How can a small protein grip a surface where oily side chains lie among charged and polar ones? The site on carboxyvinyl-carboxyphosphonate phosphorylmutase from Lactobacillaceae poses this problem. Its helices present leucine, alanine and aromatic rings to be covered, alongside lysine, arginine, aspartate and glutamine, which need water or a polar partner.

Target sequence: MTITAATFTSDDQTIIPGVADAQSAQTVQEAGFSAAYLNGYDVVRTQLGQTNEGLTSPSEMGDVLRHVKENVTGPVIVDAESGFGNQLTTYFVAQNLERSGAAGLVINDQIFPAHTNDAEVAIIAFSDFVAKLKAAKDAFDDAQTLLFAELDGVQAYGADGLAKRVAYLKQHNLADVILVGHVSEDTFAAVDALAETQAIGAVINDVRDGYFSGEPASHFTAVFHTGAISAARKQAEQLAIQAFNAEVEAR

Starting minibinder, 67 residues: GIDDDNIENLPLADLYRATVEFLEDFIEEYGALDDPDDPNVIFLAENREEIEGYVGRFQDFAAEAEA

Co-folded model of the target and the binder:
Amino acid sequence: MTITAATFTSDDQTIIPGVADAQSAQTVQEAGFSAAYLNGYDVVRTQLGQTNEGLTSPSEMGDVLRHVKENVTGPVIVDAESGFGNQLTTYFVAQNLERSGAAGLVINDQIFPAHTNDAEVAIIAFSDFVAKLKAAKDAFDDAQTLLFAELDGVQAYGADGLAKRVAYLKQHNLADVILVGHVSEDTFAAVDALAETQAIGAVINDVRDGYFSGEPASHFTAVFHTGAISAARKQAEQLAIQAFNAEVEAR
Amino acid sequence: GIDDDNIENLPLADLYRATVEFLEDFIEEYGALDDPDDPNVIFLAENREEIEGYVGRFQDFAAEAEA
Repeated sequence: MTITAATFTSDDQTIIPGVADAQSAQTVQEAGFSAAYLNGYDVVRTQLGQTNEGLTSPSEMGDVLRHVKENVTGPVIVDAESGFGNQLTTYFVAQNLERSGAAGLVINDQIFPAHTNDAEVAIIAFSDFVAKLKAAKDAFDDAQTLLFAELDGVQAYGADGLAKRVAYLKQHNLADVILVGHVSEDTFAAVDALAETQAIGAVINDVRDGYFSGEPASHFTAVFHTGAISAARKQAEQLAIQAFNAEVEAR
Repeated sequence: GIDDDNIENLPLADLYRATVEFLEDFIEEYGALDDPDDPNVIFLAENREEIEGYVGRFQDFAAEAEA
């Protein structure tokens, strides 16, 4: 199964489940989804047992990706966060993750390191983000490797600021796909309207943001569902442990 | 420097030139810093030739964007 930039301009909406490991990636592939998204937050929760963003390293993401690619044949889009540093770091990270089997990379416009306990998203200067995108694209050896520009700052720079950034990225062909993250219930309607008028390809629907679960009325051609599988696994583990505790208490 | 409030008027070549300045400043600062455990000192020491070459790449990007 292959993904291309055309996947994100199709009339049919595509669902891309967020995964954390080889097991979740296998489940996604067995269910027939066209791609999986190796999400940094899900990896942190599963591999490190932490609840904060930005705690993975490029080596850790690369290791998990290699395990995933050993066990699934479908394309895996990889969360490269904000490039794990500056524009130089972003170049080397993009090179290494492509070599580890990424079919696409996602680079966001947040600061590095991400704030671990901050409800607000801190955004870098747009010129720095453009430089990171250029560095990542220049690092790819394979012309088919997709670059996703993730714009996370709608609450910081507003819908108008989002629209200007989208227009600039499209005008200069700085990414293959534009992905909007950190969308809330308060911002969804404005962001979704921009998806229609500017042909924004993708949106992240994360369980932590709570903006929509199962909502069908999106103008995005792809929806990345993140955190949902990890949350469901955690809940199932807790239910099993409740049964063990009940057995102990019965004695 | 580059002003996020005026994105629609940002020439792409100026963004790439700002990156050249960043790279040159990075090389100067962490090439001179006497802290062998600093991650940027280590990163520069391990990758110096490629990083210096990347200055030239961004200069080329700026020239290309201006043409």

The binder meets the site with an N-terminal loop and two helices, and each candidate makes one substitution in the best design so far. All structures and binding effects here are computed, not measured.

Binder P11, in the loop just before helix 1, only grazes target Y168. Does binding get worse or better with P11I?

Prediction: Much worse, most likely. The candidate cannot be placed reliably on the target, so its contacts are unknown. Proline's rigid ring may hold the loop in shape, and P11 stays.

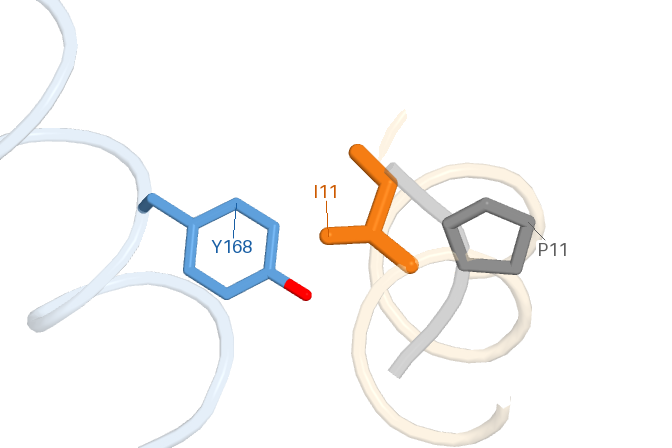
P11I near target Y168, overlaid on the earlier design's pose, with the old side chain gray, the new one orange and target residues blue. Dashes in these pictures mark polar contacts in a single prediction; the discussion ignores those that don't recur across predictions.

Binder F22, in helix 1, rests against target N86 and Q87. Is the F22L candidate a stronger binder?

Prediction: No, it is expected to bind about as well. Leucine only brushes those residues, and binder E8 loses its salt bridge to target K164. New contacts, from binder T19 to target Q87 and binder F58 to target A135, may compensate. The substitution is not adopted here.

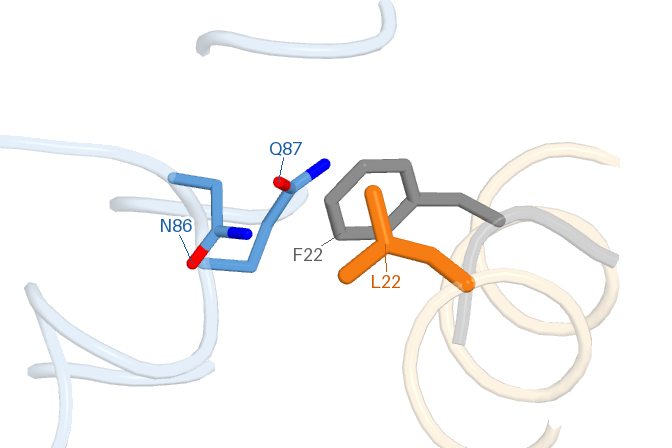
F22L beside target N86 and Q87.

Binder L15, in helix 1, lies against target S127 and V130. Does binding rise after L15I?

Prediction: Yes, predicted binding rises sharply. Isoleucine meets the same residues, so the contacts do not explain the gain; leucine's shape may simply fit awkwardly here. L15I is carried forward.

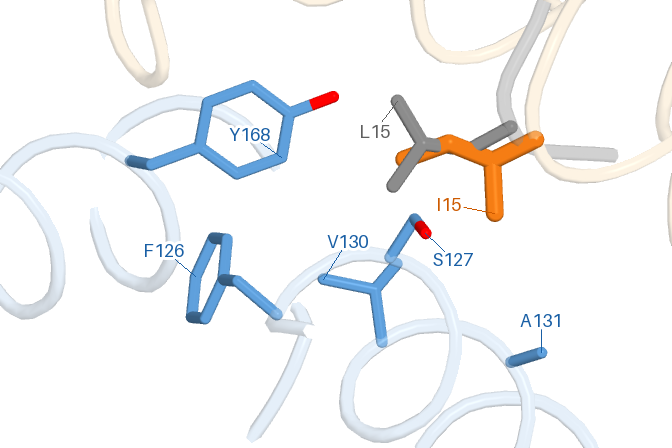
L15I among target F126, S127, V130, A131 and Y168.

With I15 in place, binder F22 contacts target N86. Which label suits F22L now: beneficial, detrimental or neutral?

Prediction: Beneficial, as modelled. Leucine keeps the N86 contact and binder T19 reaches target Q87, although binder Y54 loses a hydrogen bond to the backbone of target A135. The value of a substitution evidently can depend on the surrounding sequence. F22L joins L15I in the best design so far.

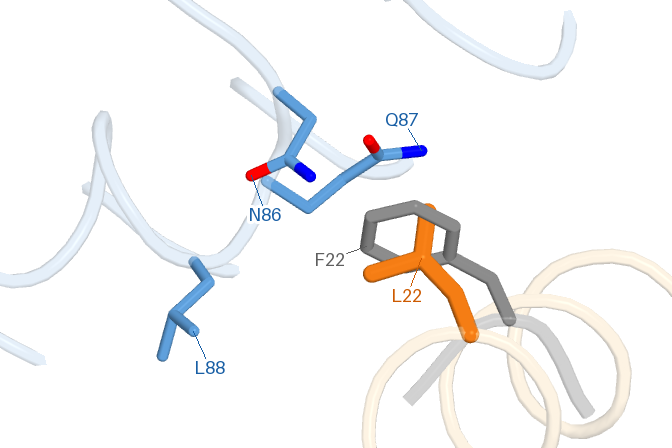
F22L beside target N86, Q87 and L88.

Binder L22 now sits against target N86. What verdict would you give L22H?

Prediction: Unfavourable; computed binding goes down. Histidine finds no lasting partner. Binder I15 loses target A131 and binder E50 loses target Y91, though binder I2 gains target S127. The polar ring may prefer water more than leucine or phenylalanine does. L22 stays.

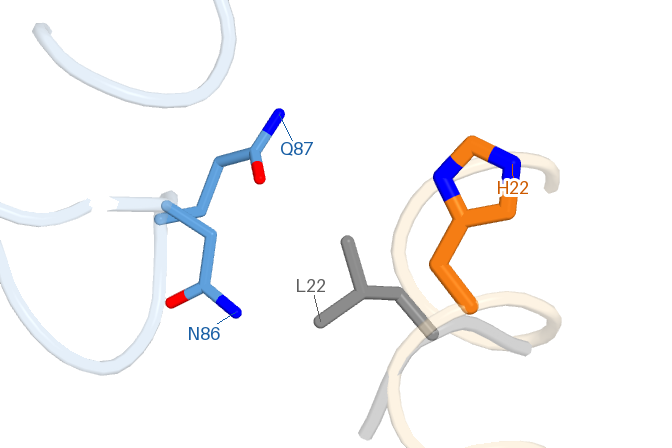
L22H beside target N86 and Q87.

Binder F43, in helix 2, covers target L88 and F92. Is F43W harmful or helpful?

Prediction: Harmful, apparently. Tryptophan covers the same pair, but binder N47 parts from target F92, and binder E50 loses its hydrogen bond and packing with target Y91. The larger ring probably displaces its neighbours, and F43 is retained.

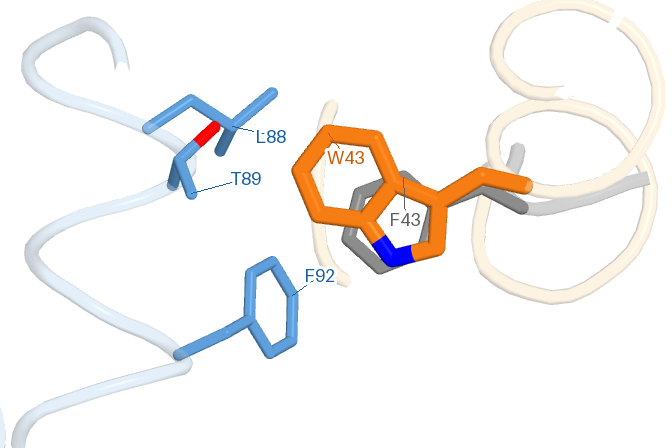
F43W near target L88, T89 and F92.

Binder L23, in helix 1, also touches target L88. Would you expect worse or better binding with L23K?

Prediction: Worse, most likely. Lysine reaches target Q87 and L88, but binder T19 loses the former and binder F43 the latter. A charge is probably costly beside this oily patch. L23 remains.

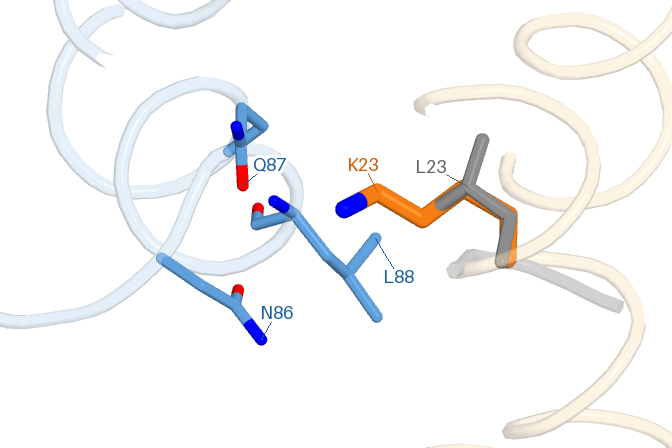
L23K near target N86, Q87 and L88.

In the best design so far, binder I15 nestles against target S127, V130 and A131. Does I15V make a stronger binder?

Prediction: No, modelled binding is about the same. Valine keeps these contacts, suggesting that isoleucine's extra carbon adds little. I15 stays.

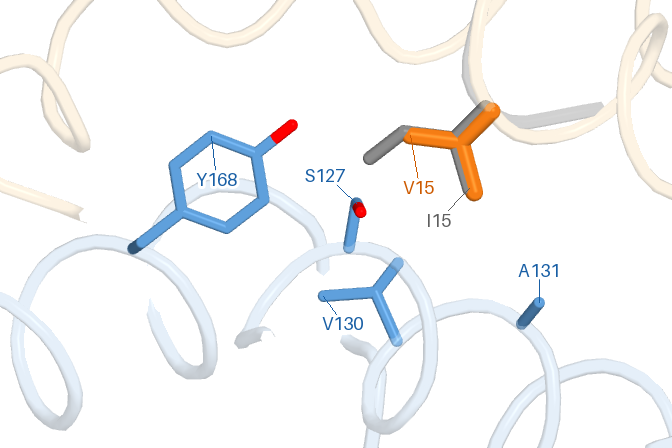
I15V among target S127, V130, A131 and Y168.

I15Q puts a polar amide where binder I15 meets target S127, V130 and A131. Does binding rise?

Prediction: No, it is expected to stay flat. Glutamine keeps only S127. Binder L10 and L12 gain target F126 and L174 respectively, and binder T19 trades packing for a hydrogen bond with target Q87, while binder F43 and Y54 lose target L88 and A135. These shifts may cancel. The position seems to require neither branching nor a nonpolar side chain, but I15 is kept.

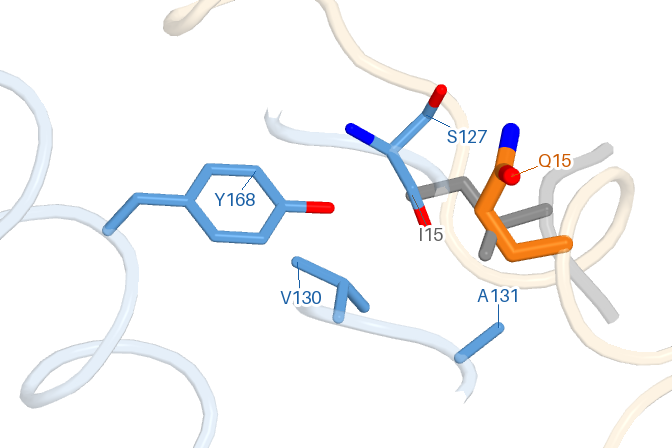
I15Q among target S127, V130, A131 and Y168.

Binder E50, in helix 2, hydrogen-bonds to target Y91 and Q95 and leans on Y91 and F92. Is E50I beneficial, detrimental or neutral?

Prediction: Neutral, as computed. Isoleucine touches only F92, and binder L12 loses target Y168. Glutamate's hydrogen bonds may do little more than repay the cost of shedding water. E50 remains.

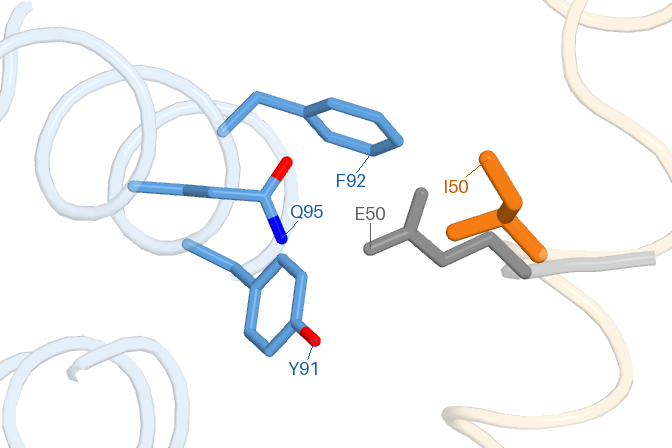
E50I near target Y91, F92 and Q95.

Binder L23 contacts target L88. What is your verdict on the bulkier L23W?

Prediction: Neutral; predicted binding is flat. Tryptophan keeps that contact and changes no others. Taken with the lysine result, this suggests that the position accepts bulk more readily than positive charge. L23 stays.

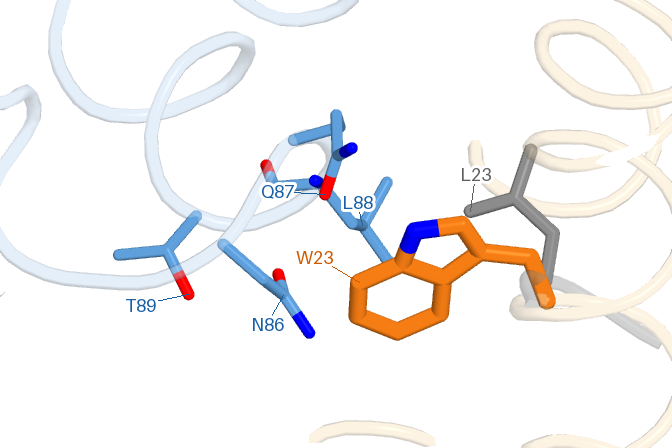
L23W near target N86, Q87, L88 and T89.

Binder D4, in the N-terminal loop, forms a salt bridge with target R165 in the best design so far. Is D4S harmful or helpful?

Prediction: Helpful, apparently. Serine gives up the bridge and merely skims target K164. Farther away, binder Y54 gains a hydrogen bond to the backbone of target Q87 and contact with target L88, while binder F58 meets target D138. Releasing the loop may let helix 2 settle more closely. D4S is carried forward with L15I and F22L.

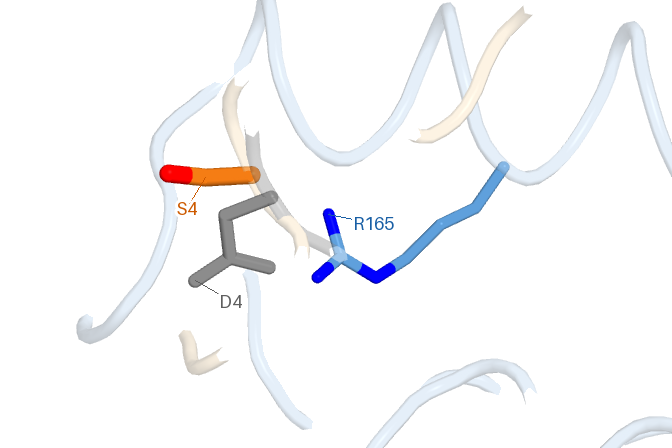
D4S near target R165.

Binder I51, in helix 2, presses on target L88 and F92. Does I51W make binding worse or better?

Prediction: Far worse, most likely. Tryptophan keeps both partners, but binder I15 loses target A131, binder L22 loses target N86, and binder E50 loses its hydrogen bond to target Y91. Gains elsewhere, including a hydrogen bond from binder Y54 to target D138, do not compensate. The bulky ring probably shifts the binder on the site. I51 stays.

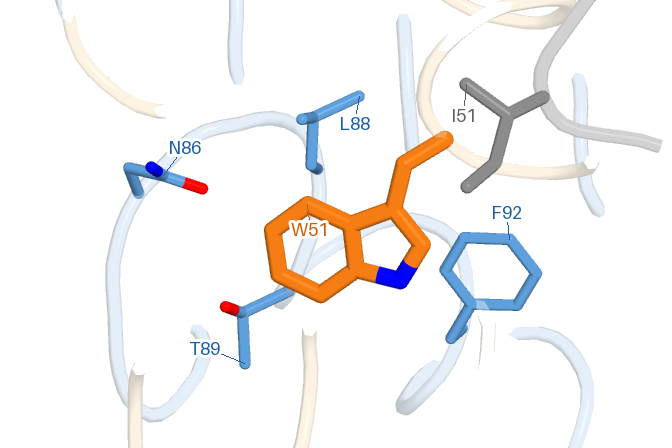
I51W among target N86, L88, T89 and F92.

Binder Y16, in helix 1, lies along target K134. Is the Y16I candidate a stronger binder?

Prediction: No, it is modelled as weaker. Isoleucine scarcely reaches K134, whose long hydrocarbon stem is probably better covered by an aromatic ring. Y16 is retained.

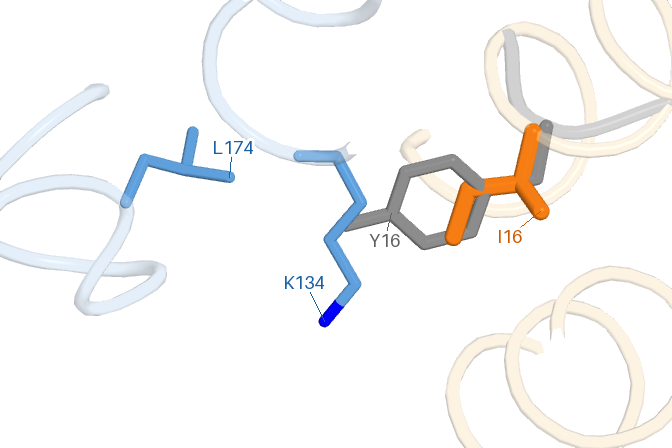
Y16I near target K134 and L174.

Binder T19, in helix 1, touches target Q87. Does binding rise after T19M?

Prediction: No, computed binding falls. Methionine still touches Q87, but binder Y54 loses its hydrogen bond to that residue's backbone, and binder L22 and F58 lose target N86 and D138 respectively. The longer side chain may prop the surfaces apart. T19 stays.

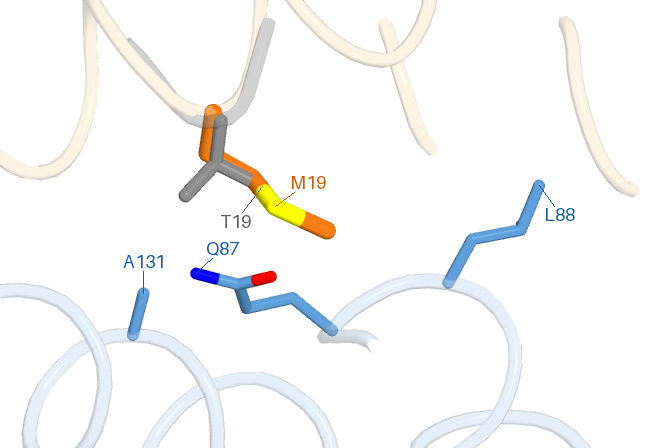
T19M near target Q87, L88 and A131.

The best design overall carries D4S, L15I and F22L. It is predicted to bind far better than the start, with a confidently modelled interface.

Final sequence: GIDSDNIENLPLADIYRATVELLEDFIEEYGALDDPDDPNVIFLAENREEIEGYVGRFQDFAAEAEA

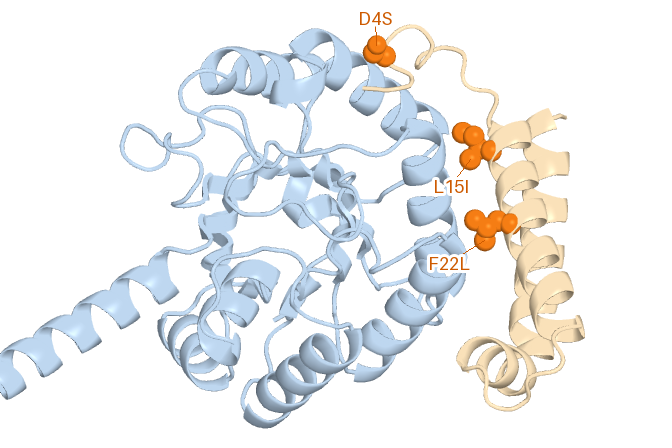
The final complex, with the target pale blue, the binder pale orange and the side chains changed by D4S, L15I and F22L as orange spheres.

The predictions favour a binder that covers target L88 and F92 with a nonpolar cluster, drawn from binder L23, F26, F43 and I51. Binder aromatics Y16, Y54, F58 and F61 spread over target K134, A135 and D138, and binder R57 pairs with the charge of D138. In the binder's loop, I7 and L10 cover target F126, and the L10 backbone hydrogen-bonds to target Y168. Many of these roles rest on modelled contacts alone.

Among the binder positions varied, the predictions favour serine at 4, proline at 11, tyrosine at 16, compact threonine at 19 and leucine at 22. Position 15 accepts isoleucine, valine or glutamine, 23 accepts leucine or tryptophan, and 50 accepts glutamate or isoleucine. They disfavour isoleucine at 11 or 16, leucine at 15, histidine at 22, lysine at 23, and added bulk at 19, 43 and especially 51.